# Designing a minibinder for the ribonuclease P protein component

A phenylalanine on a target helix, next to a sheet edged with lysines and arginines, marks this site on the ribonuclease P protein component from Bacteroidales. Everything said here about structures and binding comes from computation, with nothing measured.

Target sequence: MPEKENQYTLCKEERLYAEKRIEALFAGGSSFIAYPLRVVYITRECNLEDGLPTVSILTSVSKKRFKRAVKRNRVKRLIREAYRLNKNEFIEFAAQSGKSFDIAFLYLKSELPTYSEIEKAVLKTINTLNGKNQLESKSENNS

Starting binder, 64 residues: PSLAAVIRRIMKRIARFYREADGEEEENVEEEAELIDFEFLGPNIKILMRADDPSSAELFLANQ

Computed backbone of the complex, before any changes:
Amino acid sequence: MPEKENQYTLCKEERLYAEKRIEALFAGGSSFIAYPLRVVYITRECNLEDGLPTVSILTSVSKKRFKRAVKRNRVKRLIREAYRLNKNEFIEFAAQSGKSFDIAFLYLKSELPTYSEIEKAVLKTINTLNGKNQLESKSENNS
Amino acid sequence: PSLAAVIRRIMKRIARFYREADGEEEENVEEEAELIDFEFLGPNIKILMRADDPSSAELFLANQ
Repeated sequence: MPEKENQYTLCKEERLYAEKRIEALFAGGSSFIAYPLRVVYITRECNLEDGLPTVSILTSVSKKRFKRAVKRNRVKRLIREAYRLNKNEFIEFAAQSGKSFDIAFLYLKSELPTYSEIEKAVLKTINTLNGKNQLESKSENNS
Repeated sequence: PSLAAVIRRIMKRIARFYREADGEEEENVEEEAELIDFEFLGPNIKILMRADDPSSAELFLANQ
């Protein structure tokens, strides 16, 4: 019985805002490969409420990669952990750029990664973003 | 739009990014969208979506 999750209906406005941000991320975001991850990202002006730049991440794994939820959950956990341990670098980058970032990590392999492999990819993500320097994404959909 | 409808649109977009990375045609995106797990970690909220039940999104405080 997930009664505690239902009590978070008080966060309806934040949920709808998060939904719009995620939708915009994949509709207009830029992407690059930091193997074994595909990274999709978008920049936004700072959060109104605090005025401080924020960084949000999304992790994703497909059942096409792993039929078993336990393996997919492990991959997402490894990405979350690598981000968590390096979060300060992401936050400092956002602060220096004066913009908030939404970043999605899509796992590309069909084998479980090591943590080191994932951490290198997460760090490559921040290095790549630094090289792009708060670039806005192009609407470059080839379909 | 309902939460479920928005989530399904998001899953379709994610599926397209996977297919592009794999060099595959855009065929069967609807079917692949149903295979997507994702977890969003925002500053104040966490959304967990499981591929088998997109209507059961879970919300947690993500504040630090």

The binder's first helix lays Ile10, Arg13, Ile14 and Phe17 against that phenylalanine, target Phe26. Its first strand pairs with the target's backbone at Ile57, Thr59 and Val61, and its acidic residues meet the surrounding positive charges. Each step applies a few swaps to the incumbent, the best design so far.

Step 1. If the binder is given N28G, E34K and E58R, it is predicted to bind better. None of these positions, two in loops and one in the second helix, holds a steady target contact before or after, and binder Leu3 loses its contact with target Arg15. The contacts do not explain the gain. All three swaps pass into the new incumbent.

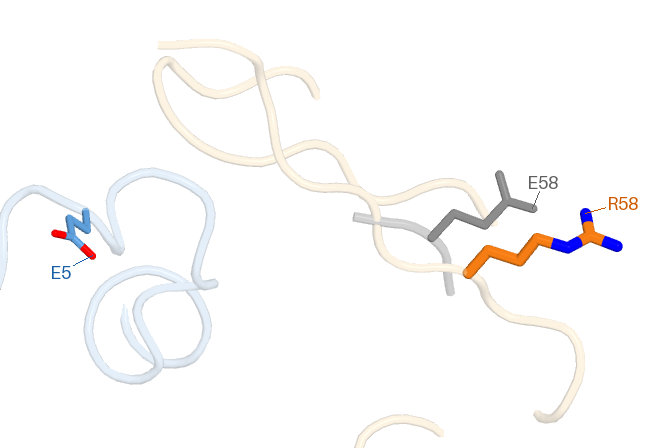
E58R is shown with target Glu5, with the old side chain gray, the new one orange and target residues blue. Each close-up shows one of several predicted models, with close polar atoms joined by dashes; only those that persist from model to model count as bonds in the text.

Step 2. The R13K and L41F variant is predicted to bind worse than the incumbent. In the first helix, Arg13 lies against target Phe26 and Ala27, whereas the shorter lysine reaches only Phe26. On the binder's strand, Phe41 keeps leucine's backbone hydrogen bond to target Ile57 and its packing against Ile57 and Arg80. The reduced reach at position 13 may be the cause, but the swaps are not separated.

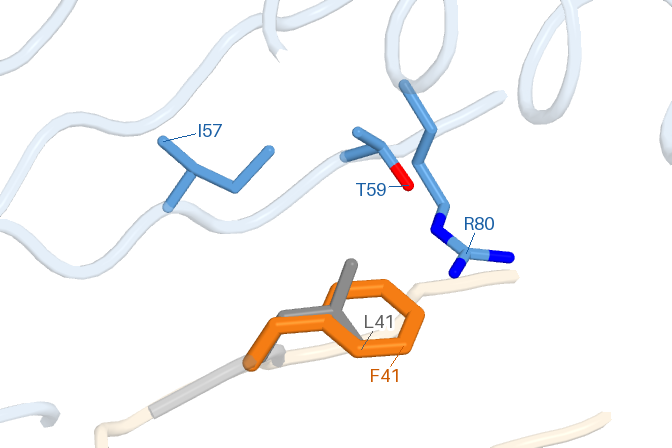
L41F is shown with target Ile57, Thr59 and Arg80.

Step 3. When I10L, R13I and E24Q are introduced, the modelled complex is much weaker. Binder Leu10 keeps target Ile22 but loses Glu23, and Ile13 keeps Phe26 but loses Ala27. In the loop after the helix, the neutral Gln24 only grazes target Lys64, where glutamate forms a salt bridge. A new bridge from binder Asp52 to target Arg72 evidently does not offset these losses.

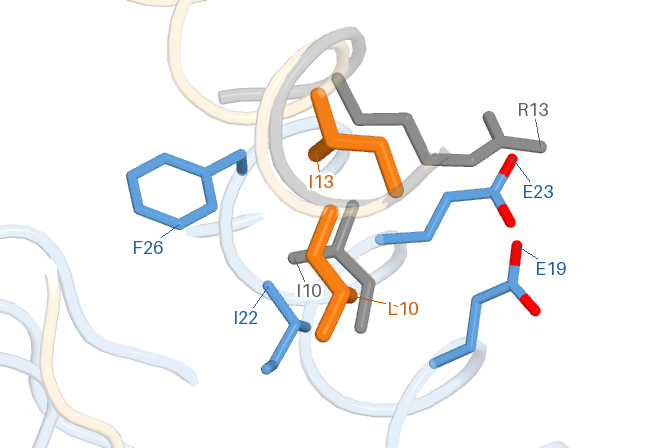
R13I and I10L are shown with target Glu19, Ile22, Glu23 and Phe26, with the old binder overlaid on the new pose.

Step 4. Against the target, I10W with Y18W is expected to make a much worse binder. Trp10 touches target Glu19 and Ile22 in place of Ile22 and Glu23. Late in the same helix, Tyr18 hydrogen-bonds to target Ser60 and to the backbones of Ser60 and Tyr107. Tryptophan keeps a bond to Ser60 and touches more neighbours, but gives up the backbone bonds and the contact with Leu108. Binder Phe17 and Phe38 also lose target Leu106 and Ser60, respectively, suggesting that the added bulk disturbs nearby packing.

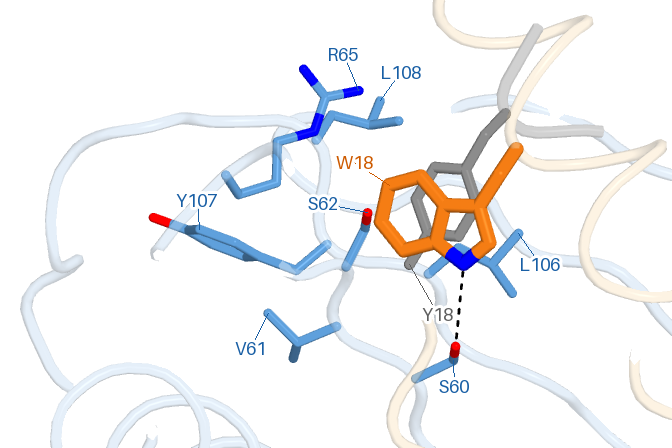
Y18W is shown with target Ser60, Ser62, Leu106, Tyr107 and Leu108.

Step 5. Predicted affinity after F40L and L48E stands far below the incumbent's. From the first strand, Phe40 spans target Ile22, Ser56 and Leu58. The smaller leucine loses Ser56, and binder Leu41 stops packing against target Ile57. Position 48, on the second strand, has no steady target contact either way. An underfilled hydrophobic patch could be responsible, as could the effect of a new charge on the binder's fold.

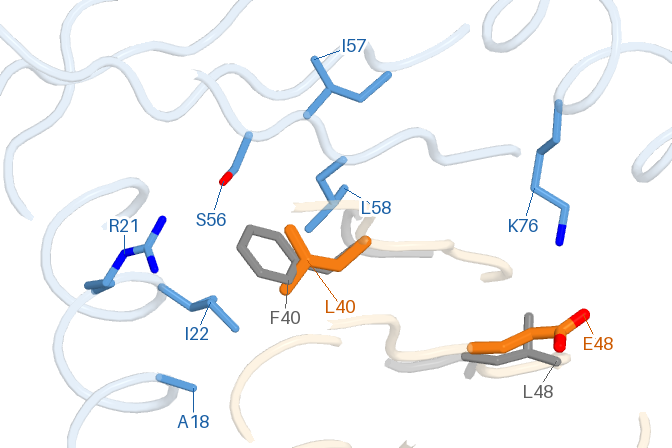
F40L and L48E are shown with target residues including Ile22, Ser56, Ile57 and Leu58.

Step 6. Given I14F and L41F, the binder will likely bind much worse. Phe14 keeps isoleucine's contacts with target Phe26 and Leu106 and adds Leu58 and Ser60, while Phe41 has the same partners as leucine. Further contacts appear, including a salt bridge from binder Glu39 to target Lys76, so lost interactions do not explain the result. The ring at position 14 may crowd the space between the binder's helix and the target's sheet.

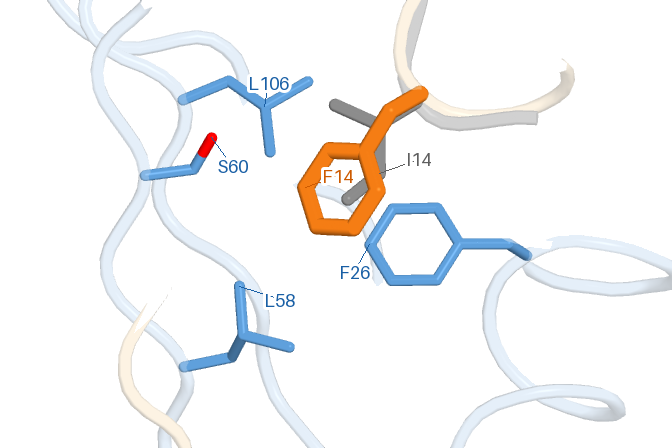
I14F is shown with target Phe26, Leu58, Ser60 and Leu106.

Step 7. The Y18K, E20A and L61V variant is judged far worse in predicted binding. The binder takes a different pose, and none of the three new residues has a steady target contact. Tyr18's hydrogen bonds and packing disappear, as do Glu20's salt bridge to target Arg38 and the contact of the tail residue Leu61 with target Leu10. Adding a positive charge and removing a negative one plausibly suits this basic surface poorly.

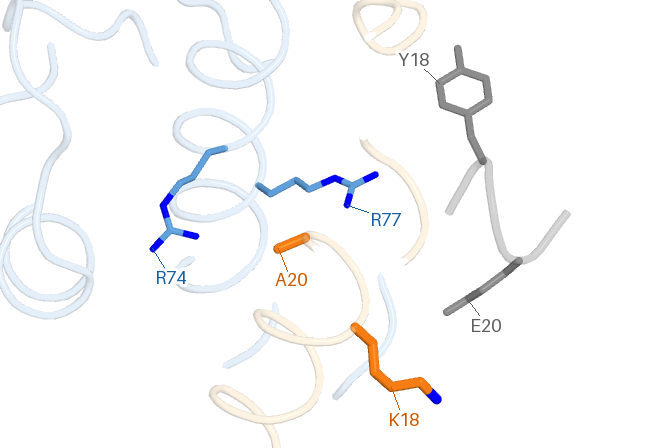
Y18K and E20A are shown with target Arg74 and Arg77, with the old binder overlaid on the new pose.

Step 8. With Y18W and L35E in place, the predicted complex is much weaker. Trp18 rests on target Leu106 and Leu108 but makes none of tyrosine's hydrogen bonds. In the second helix, Glu35 keeps the backbone bond and packing with target Lys63 but loses Lys64, despite its complementary charge. Binder Phe17 and Glu20 also lose their bonds to target Arg38. Both tryptophan variants disturb Phe17, which hints that the larger ring fits badly at position 18.

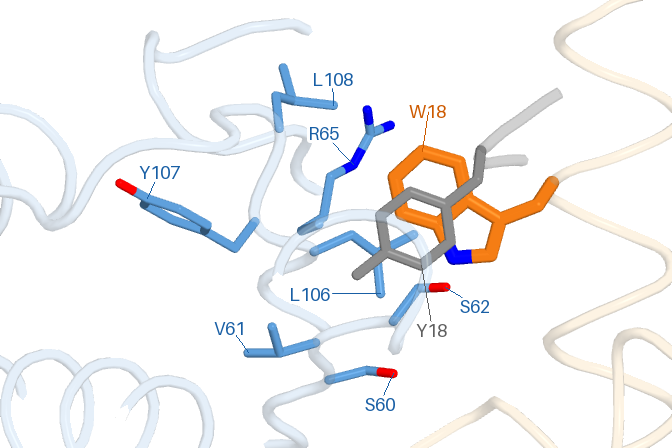
Y18W is shown with target Ser60, Ser62, Arg65, Leu106 and Leu108.

Step 9. Together, I10T, D22E and F38K make for a much worse binder in the prediction. No reliable pose emerges, so the new contacts are unknown. In the incumbent, Ile10 touches target Ile22 and Glu23, Asp22 forms salt bridges with Lys64 and Arg65, and Phe38 covers Leu58 and Ser60. Since D22E preserves charge, the two swaps from hydrophobic to polar or charged side chains are the likelier causes.

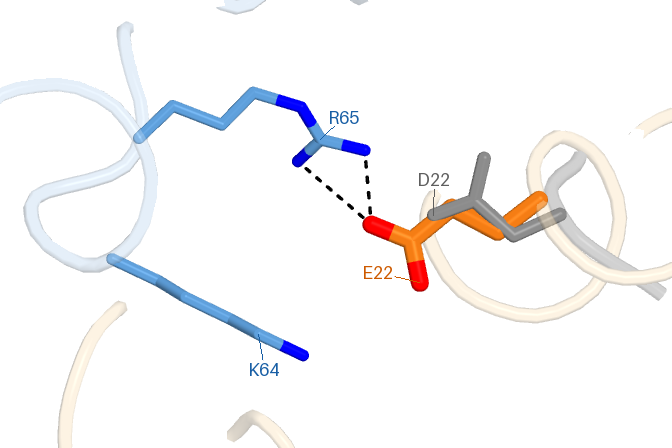
D22E is shown with target Lys64 and Arg65.

Step 10. Computed affinity after F38L, I47D and R50D stands about level with the incumbent's. Leu38 loses target Ser60 but still covers Leu58, suggesting that a smaller side chain can serve here if it is hydrophobic. Loop position 47 trades a glancing contact with target Ile22 for one with Tyr8, and position 50 has no steady contact before or after. The incumbent stays.

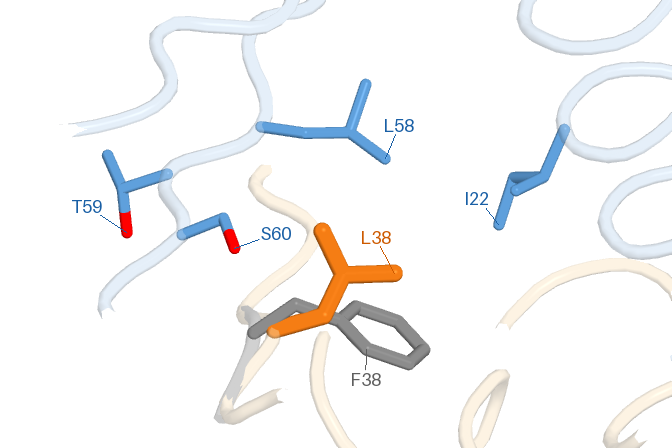
F38L is shown with target Ile22, Leu58, Thr59 and Ser60.

Step 11. If the binder receives R9K, E32M and M49F, it is expected to bind much worse. The model cannot place it with confidence. In the incumbent, Arg9 forms a salt bridge with target Glu23, Glu32 forms one with target Lys64, and Met49 has no steady target contact. Methionine cannot replace the Glu32 bridge, and lysine has less reach than arginine, but without a pose the cause remains open.

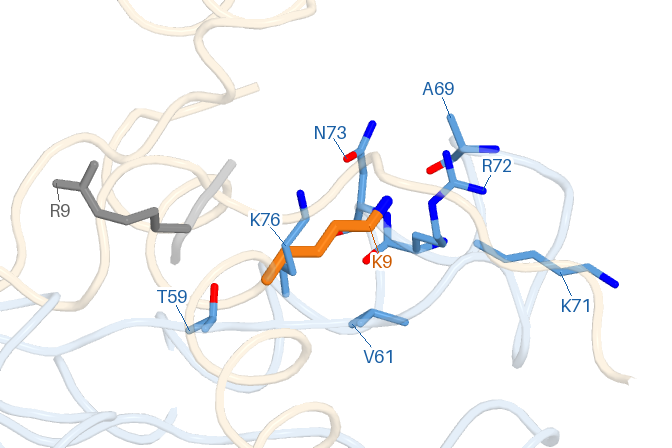
R9K is shown with target residues including Thr59, Val61, Arg72 and Lys76, with the variant overlaid on the earlier design's pose.

Step 12. The A21G and L41V variant is judged roughly equivalent in predicted binding. Gly21 gives up alanine's faint contacts with target Arg38 and Leu108. Val41, a natural strand residue, keeps the backbone bond and both packing partners, target Ile57 and Arg80. Binder Asp22 and Glu24 lose their bridges to target Arg65 and Lys64, while Glu39 gains one to Lys76, so individual salt bridges seem exchangeable. Neither swap is kept.

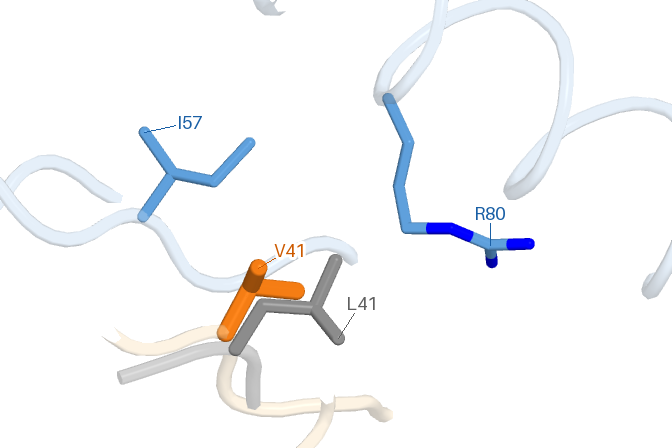
L41V is shown with target Ile57 and Arg80.

Step 13. When Y18M and N44K are introduced, the modelled complex is about as tight as before. Met18 lacks tyrosine's hydrogen bonds but packs against target Ser60 and Leu106. In the loop after the first strand, Lys44 gains a contact with target Glu14, as does its neighbour Ile45. Either those hydrogen bonds are dispensable when a flexible, uncharged side chain fits the space, or the new contacts compensate. The incumbent is retained.

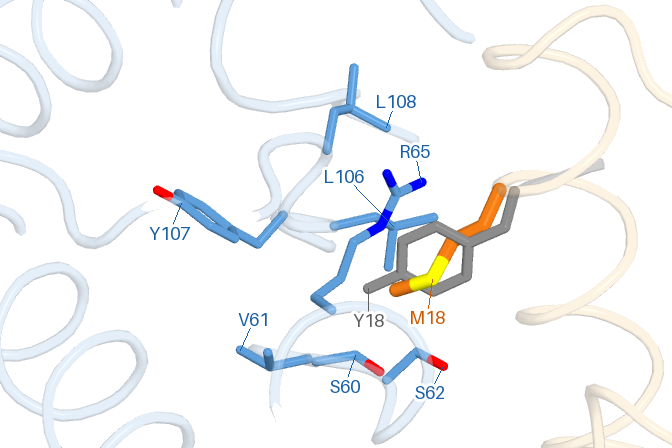
Y18M is shown with target Ser60, Ser62, Leu106, Tyr107 and Leu108.

Step 14. I7L with I45G makes for a binder with better predicted affinity. Position 7, in the first helix, has no steady target contact before or after, and Gly45 gives up isoleucine's contact with target Leu10. The new packing comes from binder Met49, which now touches target Glu19 and Ile22. A more flexible loop may let the second strand settle against the target's helix, though neither swap is tested alone. Both join the incumbent.

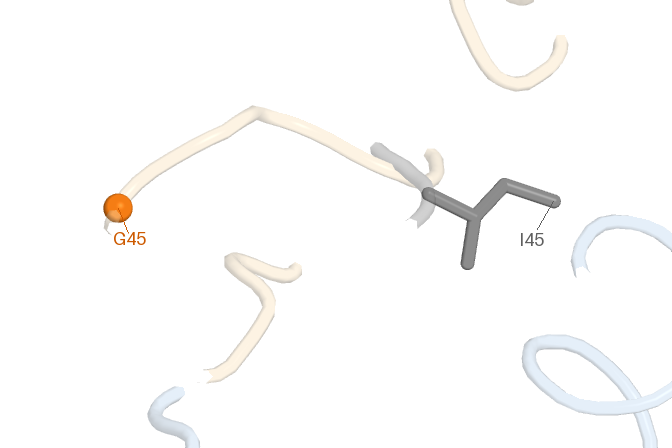
I45G is shown with the old binder overlaid on the new pose and no target residue close enough to draw.

Step 15. Predicted affinity after F17Q, E39H and N44W falls far below the incumbent's, and the pose changes. Phe17 packs against target Phe26, Ser31, Arg38, Val40 and Leu106, while Gln17 holds no steady contact. Glu39 pairs with the backbone of target Thr59 and forms salt bridges with Lys76 and Arg80, whereas His39 merely brushes Arg38. Position 44 has no steady contact in either design. Removing an aromatic anchor and a well-placed charge together probably accounts for the drop.

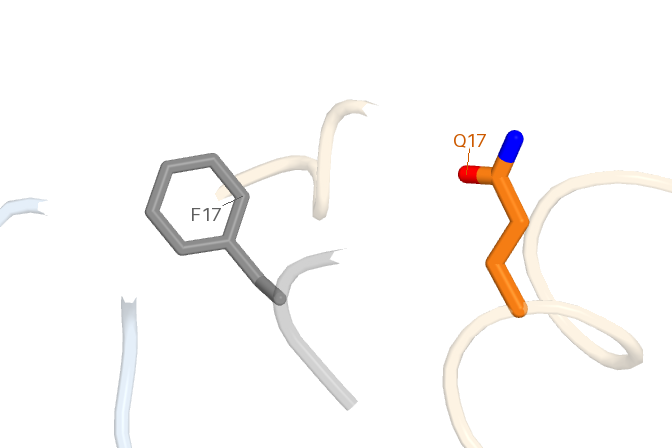
F17Q is shown with the old binder overlaid on the new pose and no target residue close enough to draw.

Step 16. Given V6I and L41F, the binder will likely bind much as before. Ile6 turns valine's glancing contact with target Glu19 into steady packing, and Phe41 again preserves leucine's contacts. This suggests that the losses in steps 2 and 6 owe more to R13K and I14F, although the incumbent has since changed. Neither swap is carried forward.

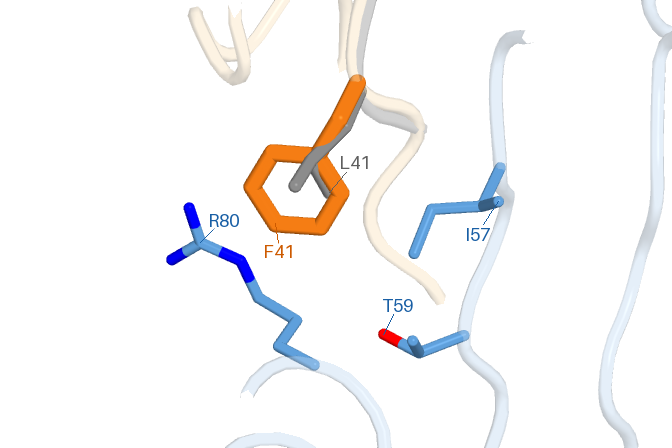
L41F is shown with target Ile57, Thr59 and Arg80.

The best design overall comes from step 14 and carries I7L, N28G, E34K, I45G and E58R. It is predicted to bind far better than the starting binder, with a confidently modelled interface, although none of its five new side chains holds a steady target contact.

Final sequence: PSLAAVLRRIMKRIARFYREADGEEEEGVEEEAKLIDFEFLGPNGKILMRADDPSSARLFLANQ

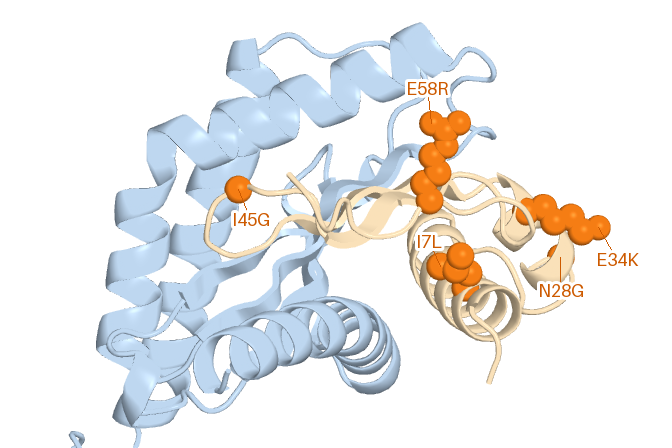
The whole final complex is shown with the target pale blue, the binder pale orange and the side chains that differ from the start as orange spheres.

The predictions favor a binder helix that fits closely around target Ile22, Phe26 and Leu106, with isoleucines at positions 10 and 14, a long arginine at 13 and an aromatic ring at 17. Position 18 suits tyrosine, with methionine a possible alternative. The binder's first strand should keep its backbone pairing, with a hydrophobic residue at 38 and phenylalanine at 40 over target Leu58. Position 41 appears to accept leucine, valine or phenylalanine, and Met49 adds packing against target Ile22.

Around this core, the predictions favor acidic binder residues at 20, 37 and 39, facing target Arg38, Arg72, Lys76 and Arg80, with more near Lys64 and Arg65, and binder Arg9 opposite target Glu23. They argue against bulky rings at 10 and 14, tryptophan or lysine at 18, and polar or charged replacements at 10, 17 and 38. Every swap comes with others, so these preferences are inferred from combinations.